A methionine sits midway along a short, hydrophobic strand of the target, the ATP-dependent Clp protease proteolytic subunit from Sphingomonadaceae, offering a partner both its greasy side chain and its backbone. A 78-residue minibinder lays a strand of its own alongside it.

Target sequence: MSEILIYGIVGDSWDGLDAATLVPMISAGDDDLDVRINSPGGYVMEGLAIYNAIIRAAASGRKVTCHIDGLAASMGSVIAMAGSEIVMADNALMMIQKPRI

Starting binder: MRPTLKDIVGVSFERLPDGSIRIRFRAVVEENGVESERPISATVNVRGVSLHDQLKAALEANGVDVSDDDPIIFRPPR

A model of the two together, with the target as the first chain:
Amino acid sequence: MSEILIYGIVGDSWDGLDAATLVPMISAGDDDLDVRINSPGGYVMEGLAIYNAIIRAAASGRKVTCHIDGLAASMGSVIAMAGSEIVMADNALMMIQKPRI
Amino acid sequence: MRPTLKDIVGVSFERLPDGSIRIRFRAVVEENGVESERPISATVNVRGVSLHDQLKAALEANGVDVSDDDPIIFRPPR
Repeated sequence: MSEILIYGIVGDSWDGLDAATLVPMISAGDDDLDVRINSPGGYVMEGLAIYNAIIRAAASGRKVTCHIDGLAASMGSVIAMAGSEIVMADNALMMIQKPRI
Repeated sequence: MRPTLKDIVGVSFERLPDGSIRIRFRAVVEENGVESERPISATVNVRGVSLHDQLKAALEANGVDVSDDDPIIFRPPR
């Protein structure tokens, strides 16, 4: 069982939450994967790259469980929905919002 | 008065074979000062139309009024 934490801003390379860091971690190995999420969102294209990597991992037959540990908002909620299973902690929130200009 | 969304509780997710996600939940609605809960099932797809648009459409199809300006917030089962 592998575990990846997405705690923070999606795409923030300072914290290792950019796609260039996370996608290789997601793609490594054949074991089941836990992705734990506490994120207000972030960069859309970075988030989509991470989302697509999780979709590929799940499509290869791995069980990918996305855990909403606190907040999954914006791109954080999109990433959470890539899992083959999606689990929310008590008092966790998933927030889906229409963008405004 | 139309029923308006006050809260969403008891959410669960099921990924379907076609890649869409079935979201089951209880909508807490208010109508004429009275709160009630409605079980709702919405099927959404990450691609294409925004998730907010899809969830709003599903809620409105179930008689629940949702504004474009309001975030849709899901809480875990209780």

That methionine is target M94. All structures and effects here are computed rather than measured, with each effect drawn from a comparison of predicted interfaces. Each design mutates the best binder so far, called the parent sequence, and is judged against it.

What does P76G do, removing a binder loop proline that rests against target M88, A89 and D90? Predicted binding is stronger, and this design becomes the parent sequence. G76 forms a backbone hydrogen bond with target A92. Binder I21, V46 and P77 also gain contacts with target I86, M81 and M88, respectively. Proline has a constrained backbone and no amide hydrogen, so glycine probably frees the chain to continue pairing beyond the end of the strand.

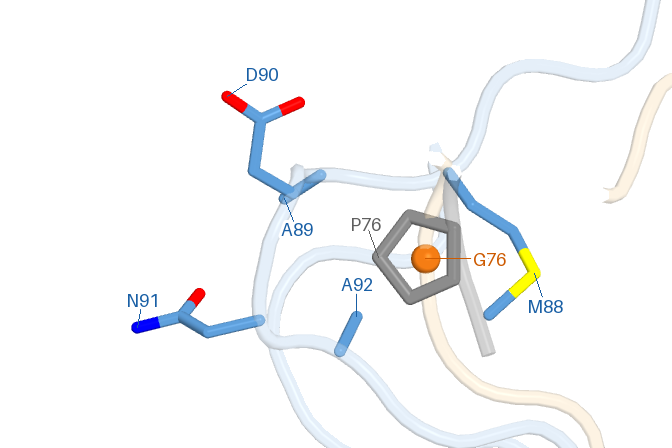
P76G beside target M88 and A89 through A92, with the old side chain gray, the new residue orange and the target blue. The close-ups each come from a single predicted structure, whose polar contacts are dashed; the description keeps to bonds found in a majority of the models.

How does V46M+H52F+F74L fare? Binder V46, in a loop, touches target Y51 and M81, while helix residue H52 meets target I96, Q97 and K98. Binder F74, in the pairing strand, lies against target M94 and bonds to its backbone.

Predicted affinity increases, and all three mutations are carried forward. M46 additionally reaches target V78, F52 keeps the histidine's neighbors, and L74 retains the backbone bond while adding target I96. Binder F13 also picks up target M81. A closer hydrophobic fit is plausible, though no single mutation can take the credit.

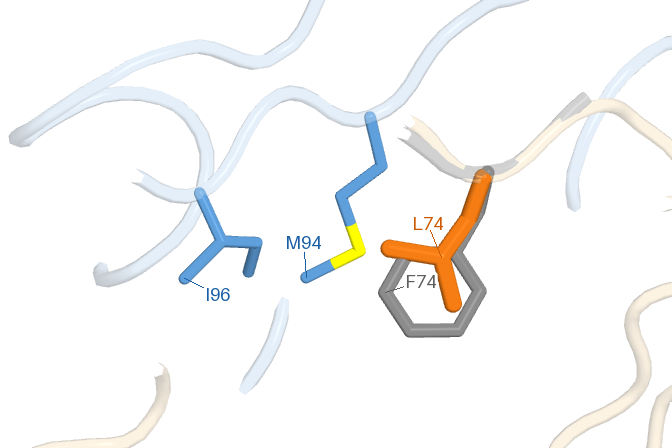
F74L with target M94 and I96.

Does I73V matter, shortening a side chain of the pairing strand that leans on target M95? Predicted binding is about the same, so the parent sequence stays. Valine still touches target M95, suggesting that isoleucine's extra carbon adds little.

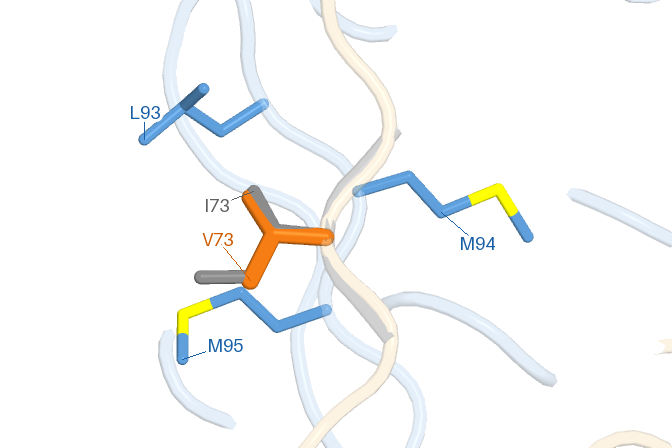
I73V alongside target L93, M94 and M95.

What about I72E, one step along the binder strand, where isoleucine shares a backbone hydrogen bond with target I96? This design is less likely to bind, by the model, and is set aside. The bond survives, so the contacts do not explain the loss. Glutamate favors strands less than isoleucine does, and its charge may be unwelcome beside this hydrophobic stretch.

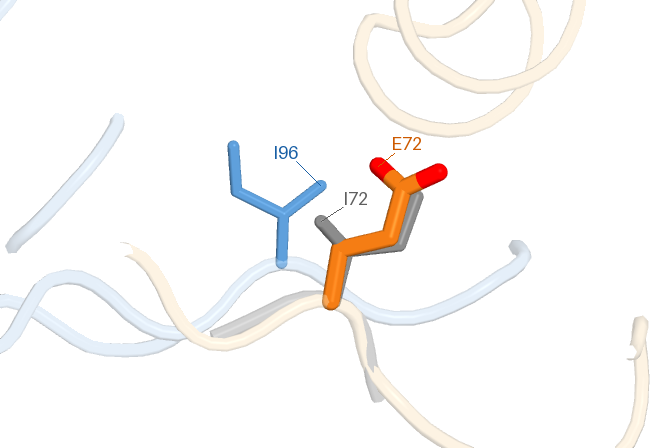
I72E opposite target I96.

What follows from S41T+R78Q? Binder S41 sits in a strand with no lasting target contact, and the terminal R78 touches target D90. Predicted affinity holds roughly level, and neither mutation is kept. T41 remains out of contact, while Q78 still meets target D90, so a positive charge near that aspartate appears dispensable.

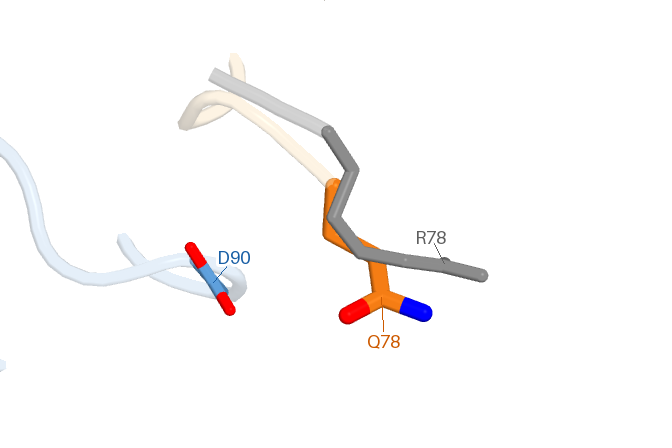
R78Q near target D90.

How does M1P+S36T+I73V compare? The binder's first residue and strand residue S36 make no consistent contact with the target, whereas I73 adjoins target M95. The model finds binding about as likely as before, and the parent sequence stands. P1 and T36 stay off the interface, and V73 keeps its contact, just as it does when introduced alone.

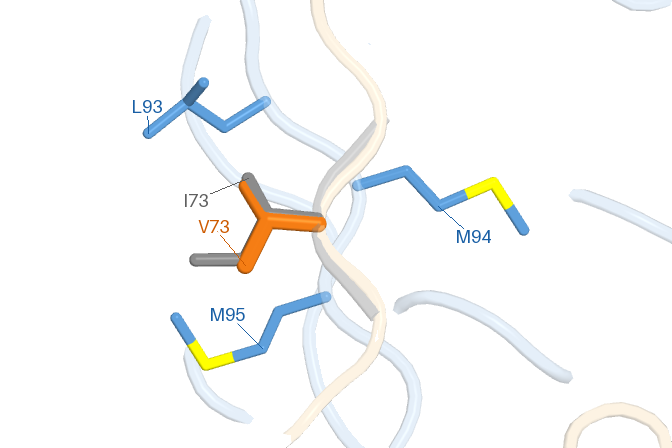
I73V across from target L93, M94 and M95.

And S36T+R78Q, which combines that noncontacting serine's mutation with replacement of the arginine beside target D90? Predicted binding is essentially unchanged, and the design is not adopted. Neither new residue holds a steady target contact. Since the contact with target D90 disappears at no evident cost, the binder's last residue probably contributes little.

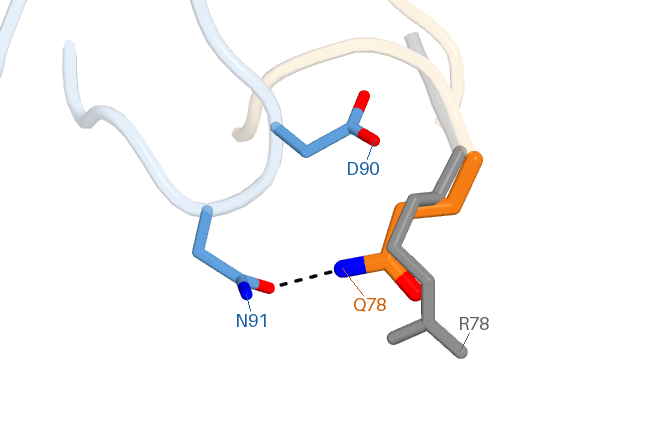
R78Q with target D90 and N91.

What happens with F13L+F52L+L74Y? Binder F13 projects from a strand onto target M81, I86, M88 and M94. Binder F52 covers target I96, Q97 and K98, and L74 sits against target M94 and I96.

Predicted binding is far weaker, and the mutations are dropped. All three new residues keep the same neighbors, and the backbone bond to target M94 persists. However, target K98 loses its salt bridge to binder D53 and its contact with binder D68. The leucines may fill less space, or tyrosine's bulk and hydroxyl may suit the greasy strand poorly, but this design cannot separate those causes.

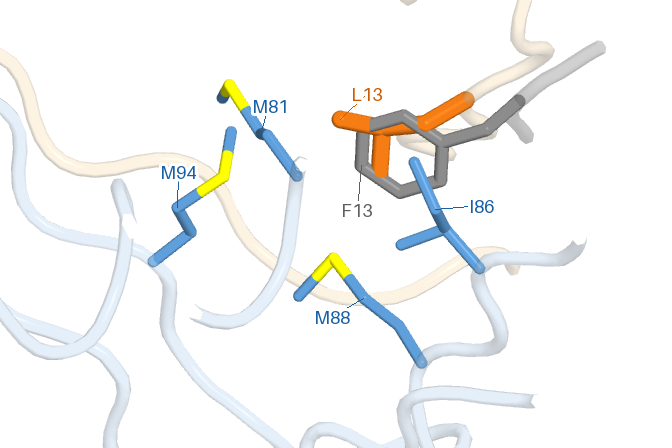
F13L among target M81, I86, M88 and M94.

Does N62D make a difference, adding a negative charge at a binder helix position with no stable target contact? Predicted affinity stays about where it was, and the parent sequence is retained. The aspartate finds no target partner either, which likely explains the indifference.

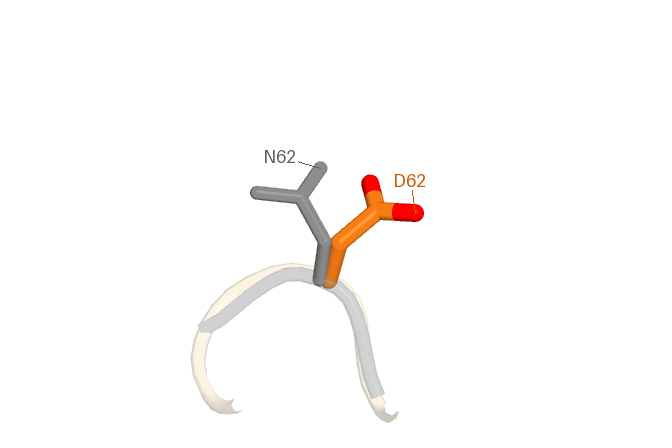
N62D in the binder, with no target residue close enough to draw.

What is the effect of L55I, at a binder helix residue that only grazes target I96? There is no appreciable shift in predicted binding, and leucine stays. Isoleucine brushes the same residue just as lightly, so the branching of the side chain seems unimportant here.

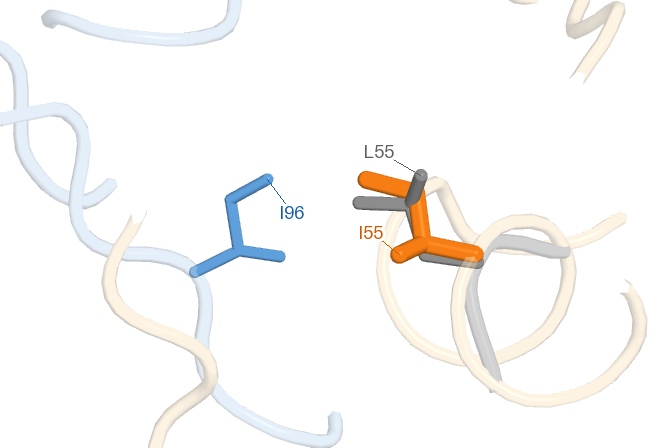
L55I near target I96.

How does the binder respond to I73F, which puts a ring where isoleucine touches target M95? It is about equally likely to bind, by the model, so I73 remains. F73 reaches target L93 as well as M95, while binder R78 leaves target D90. With valine, isoleucine and phenylalanine performing alike, this position appears to accept hydrophobic side chains of various sizes.

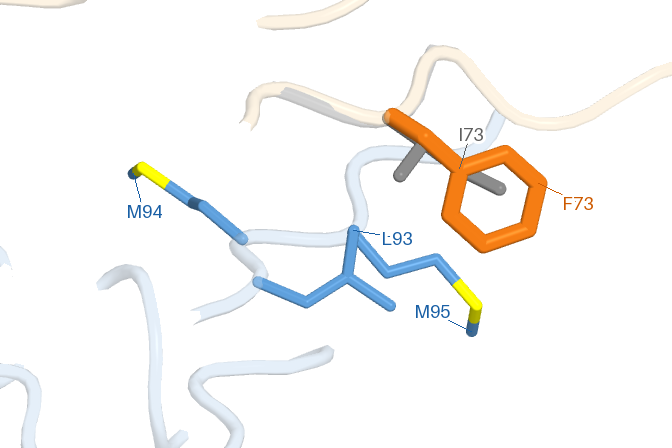
I73F beside target L93, M94 and M95.

What comes of F13V+D53Y+L74V? In the parent sequence, F13 spans target M81, I86, M88 and M94, helix residue D53 forms a salt bridge with target K98, and L74 contacts target M94 and I96.

Predicted affinity decreases, and the design is discarded. V13 reaches only target I86, and Y53 lies against target K98 and P99 without the salt bridge. V74 keeps its hold on target M94 but trades target I96 for M88. Elsewhere, binder V11 and I21 lose target M88 and I86, respectively, while binder I23 gains target M81 and D68 switches to a backbone hydrogen bond with target K98. Thinner hydrophobic coverage and the missing charge pair could both contribute.

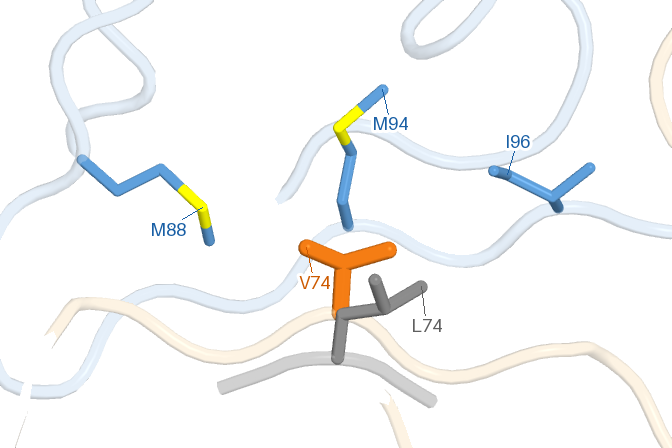
L74V with target M88, M94 and I96.

Where does S50G+I73F+L74Y lead? Binder loop residue S50 touches target P99, while I73 and L74 together line target M94, M95 and I96.

The model makes this design much less likely to bind, and the parent sequence stays. G50 loses its target contact, F73 adds target L93, and Y74 keeps leucine's contacts. Because I73F alone is neutral, suspicion falls on the other mutations. L74Y has now appeared twice in large losses, hinting at a poor fit, although glycine could also loosen the loop.

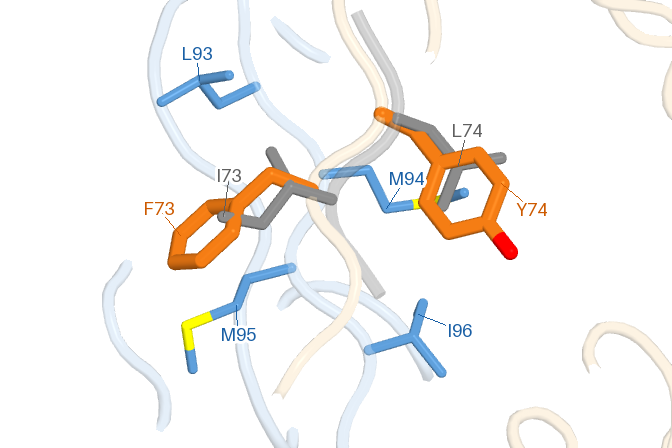
L74Y and I73F along target L93, M94, M95 and I96.

What does R15W+F52Y+L74F bring? Binder R15 reaches from a strand to hydrogen bond with the backbone of target M81, A82 and G83, at the end of a helix. Binder F52 and L74 retain their contacts around target I96 and M94.

Predicted affinity decreases sharply, so none of these is kept. W15 spreads over target M81 and G83 through I86, but hydrogen bonds only to target G83. Y52 and F74 keep their predecessors' neighbors, while binder V11 and F13 lose target M88 and I21 loses target I86. Arginine may suit the exposed carbonyls of a helix end better, and the added bulk may disturb nearby packing.

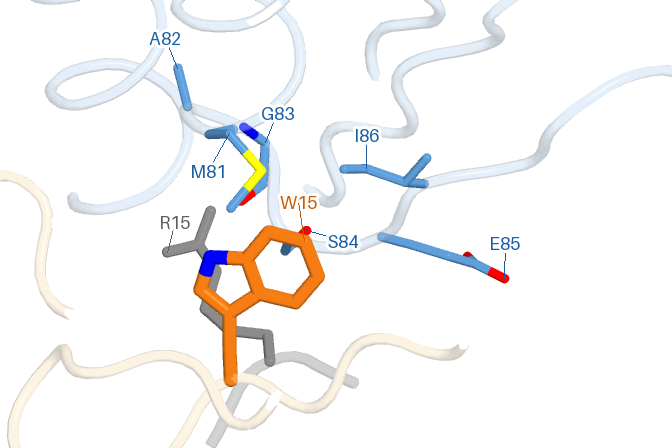
R15W beside target M81, A82, G83, S84, E85 and I86.

What about G10D+E31R, altering a binder loop glycine and a strand glutamate that both lack steady target contacts? Predicted binding is stronger, and this becomes the parent sequence. Neither new residue engages the target, and binder R78 loses its contact with target D90, so the contacts do not account for the gain. An effect on the binder's own fold or charge distribution is possible.

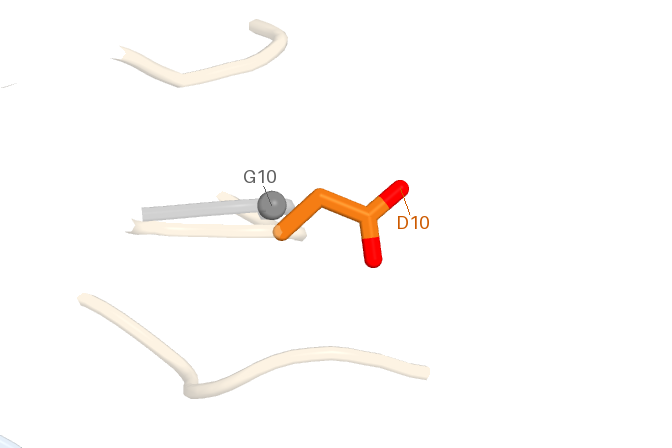
G10D in the binder, with no target residue near enough to show.

How does I21M+F52I+L74K turn out? Binder strand residue I21 touches target M81 and I86, F52 meets target I96 through K98, and L74 pairs with and rests on target M94.

Binding is far less likely, by the model, and the design is rejected. The binder cannot be placed on the target with any confidence, so its new contacts are unknown. Putting lysine's charge against a hydrophobic surface is a plausible cause, but the other mutations may share the blame.

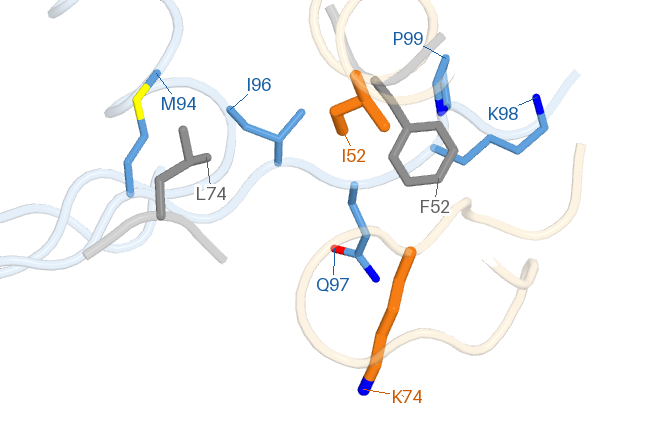
L74K and F52I laid onto the parent sequence's pose, with target M94, I96, Q97, K98 and P99.

The best design overall carries G10D+E31R+V46M+H52F+F74L+P76G. Its predicted binding is far stronger than that of the starting binder, and its interface is modelled with confidence.

Final binder: MRPTLKDIVDVSFERLPDGSIRIRFRAVVERNGVESERPISATVNMRGVSLFDQLKAALEANGVDVSDDDPIILRGPR

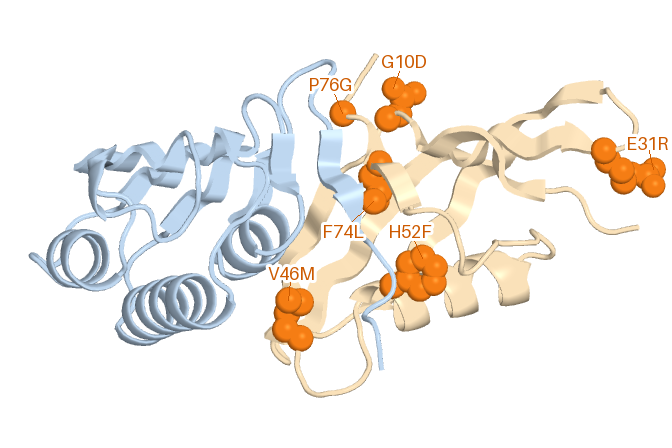
The whole final complex, with the target pale blue, the binder pale orange and side chains that differ from the start as orange spheres.

The predictions favor a binder that pairs backbone to backbone with the target strand and its adjoining loop: binder I72, L74, G76 and P77 bond to target I96, M94, A92 and N91, respectively. Single mutations support glycine over proline at binder position 76 and isoleucine over glutamate at 72, while 73 tolerates small or large hydrophobic residues. Leucine looks best at 74, though it is only ever changed alongside other positions.

Around that strand, the favored design covers the target's greasy patch of V78, M81, I86, M88 and M94 with hydrophobic F13, I21 and M46, and lays the ring of F52 over target I96 through K98. Binder R15 supplies hydrogen bonds to the target's helix end, and acidic D53 pairs with target K98. Binder D10 and R31 are favored together, for reasons that remain unclear. The predictions argue against charge at binder positions 72 and 74, and against combinations that put a ring at 74, shrink F13 or F52, or give up the polar interactions of R15 or D53.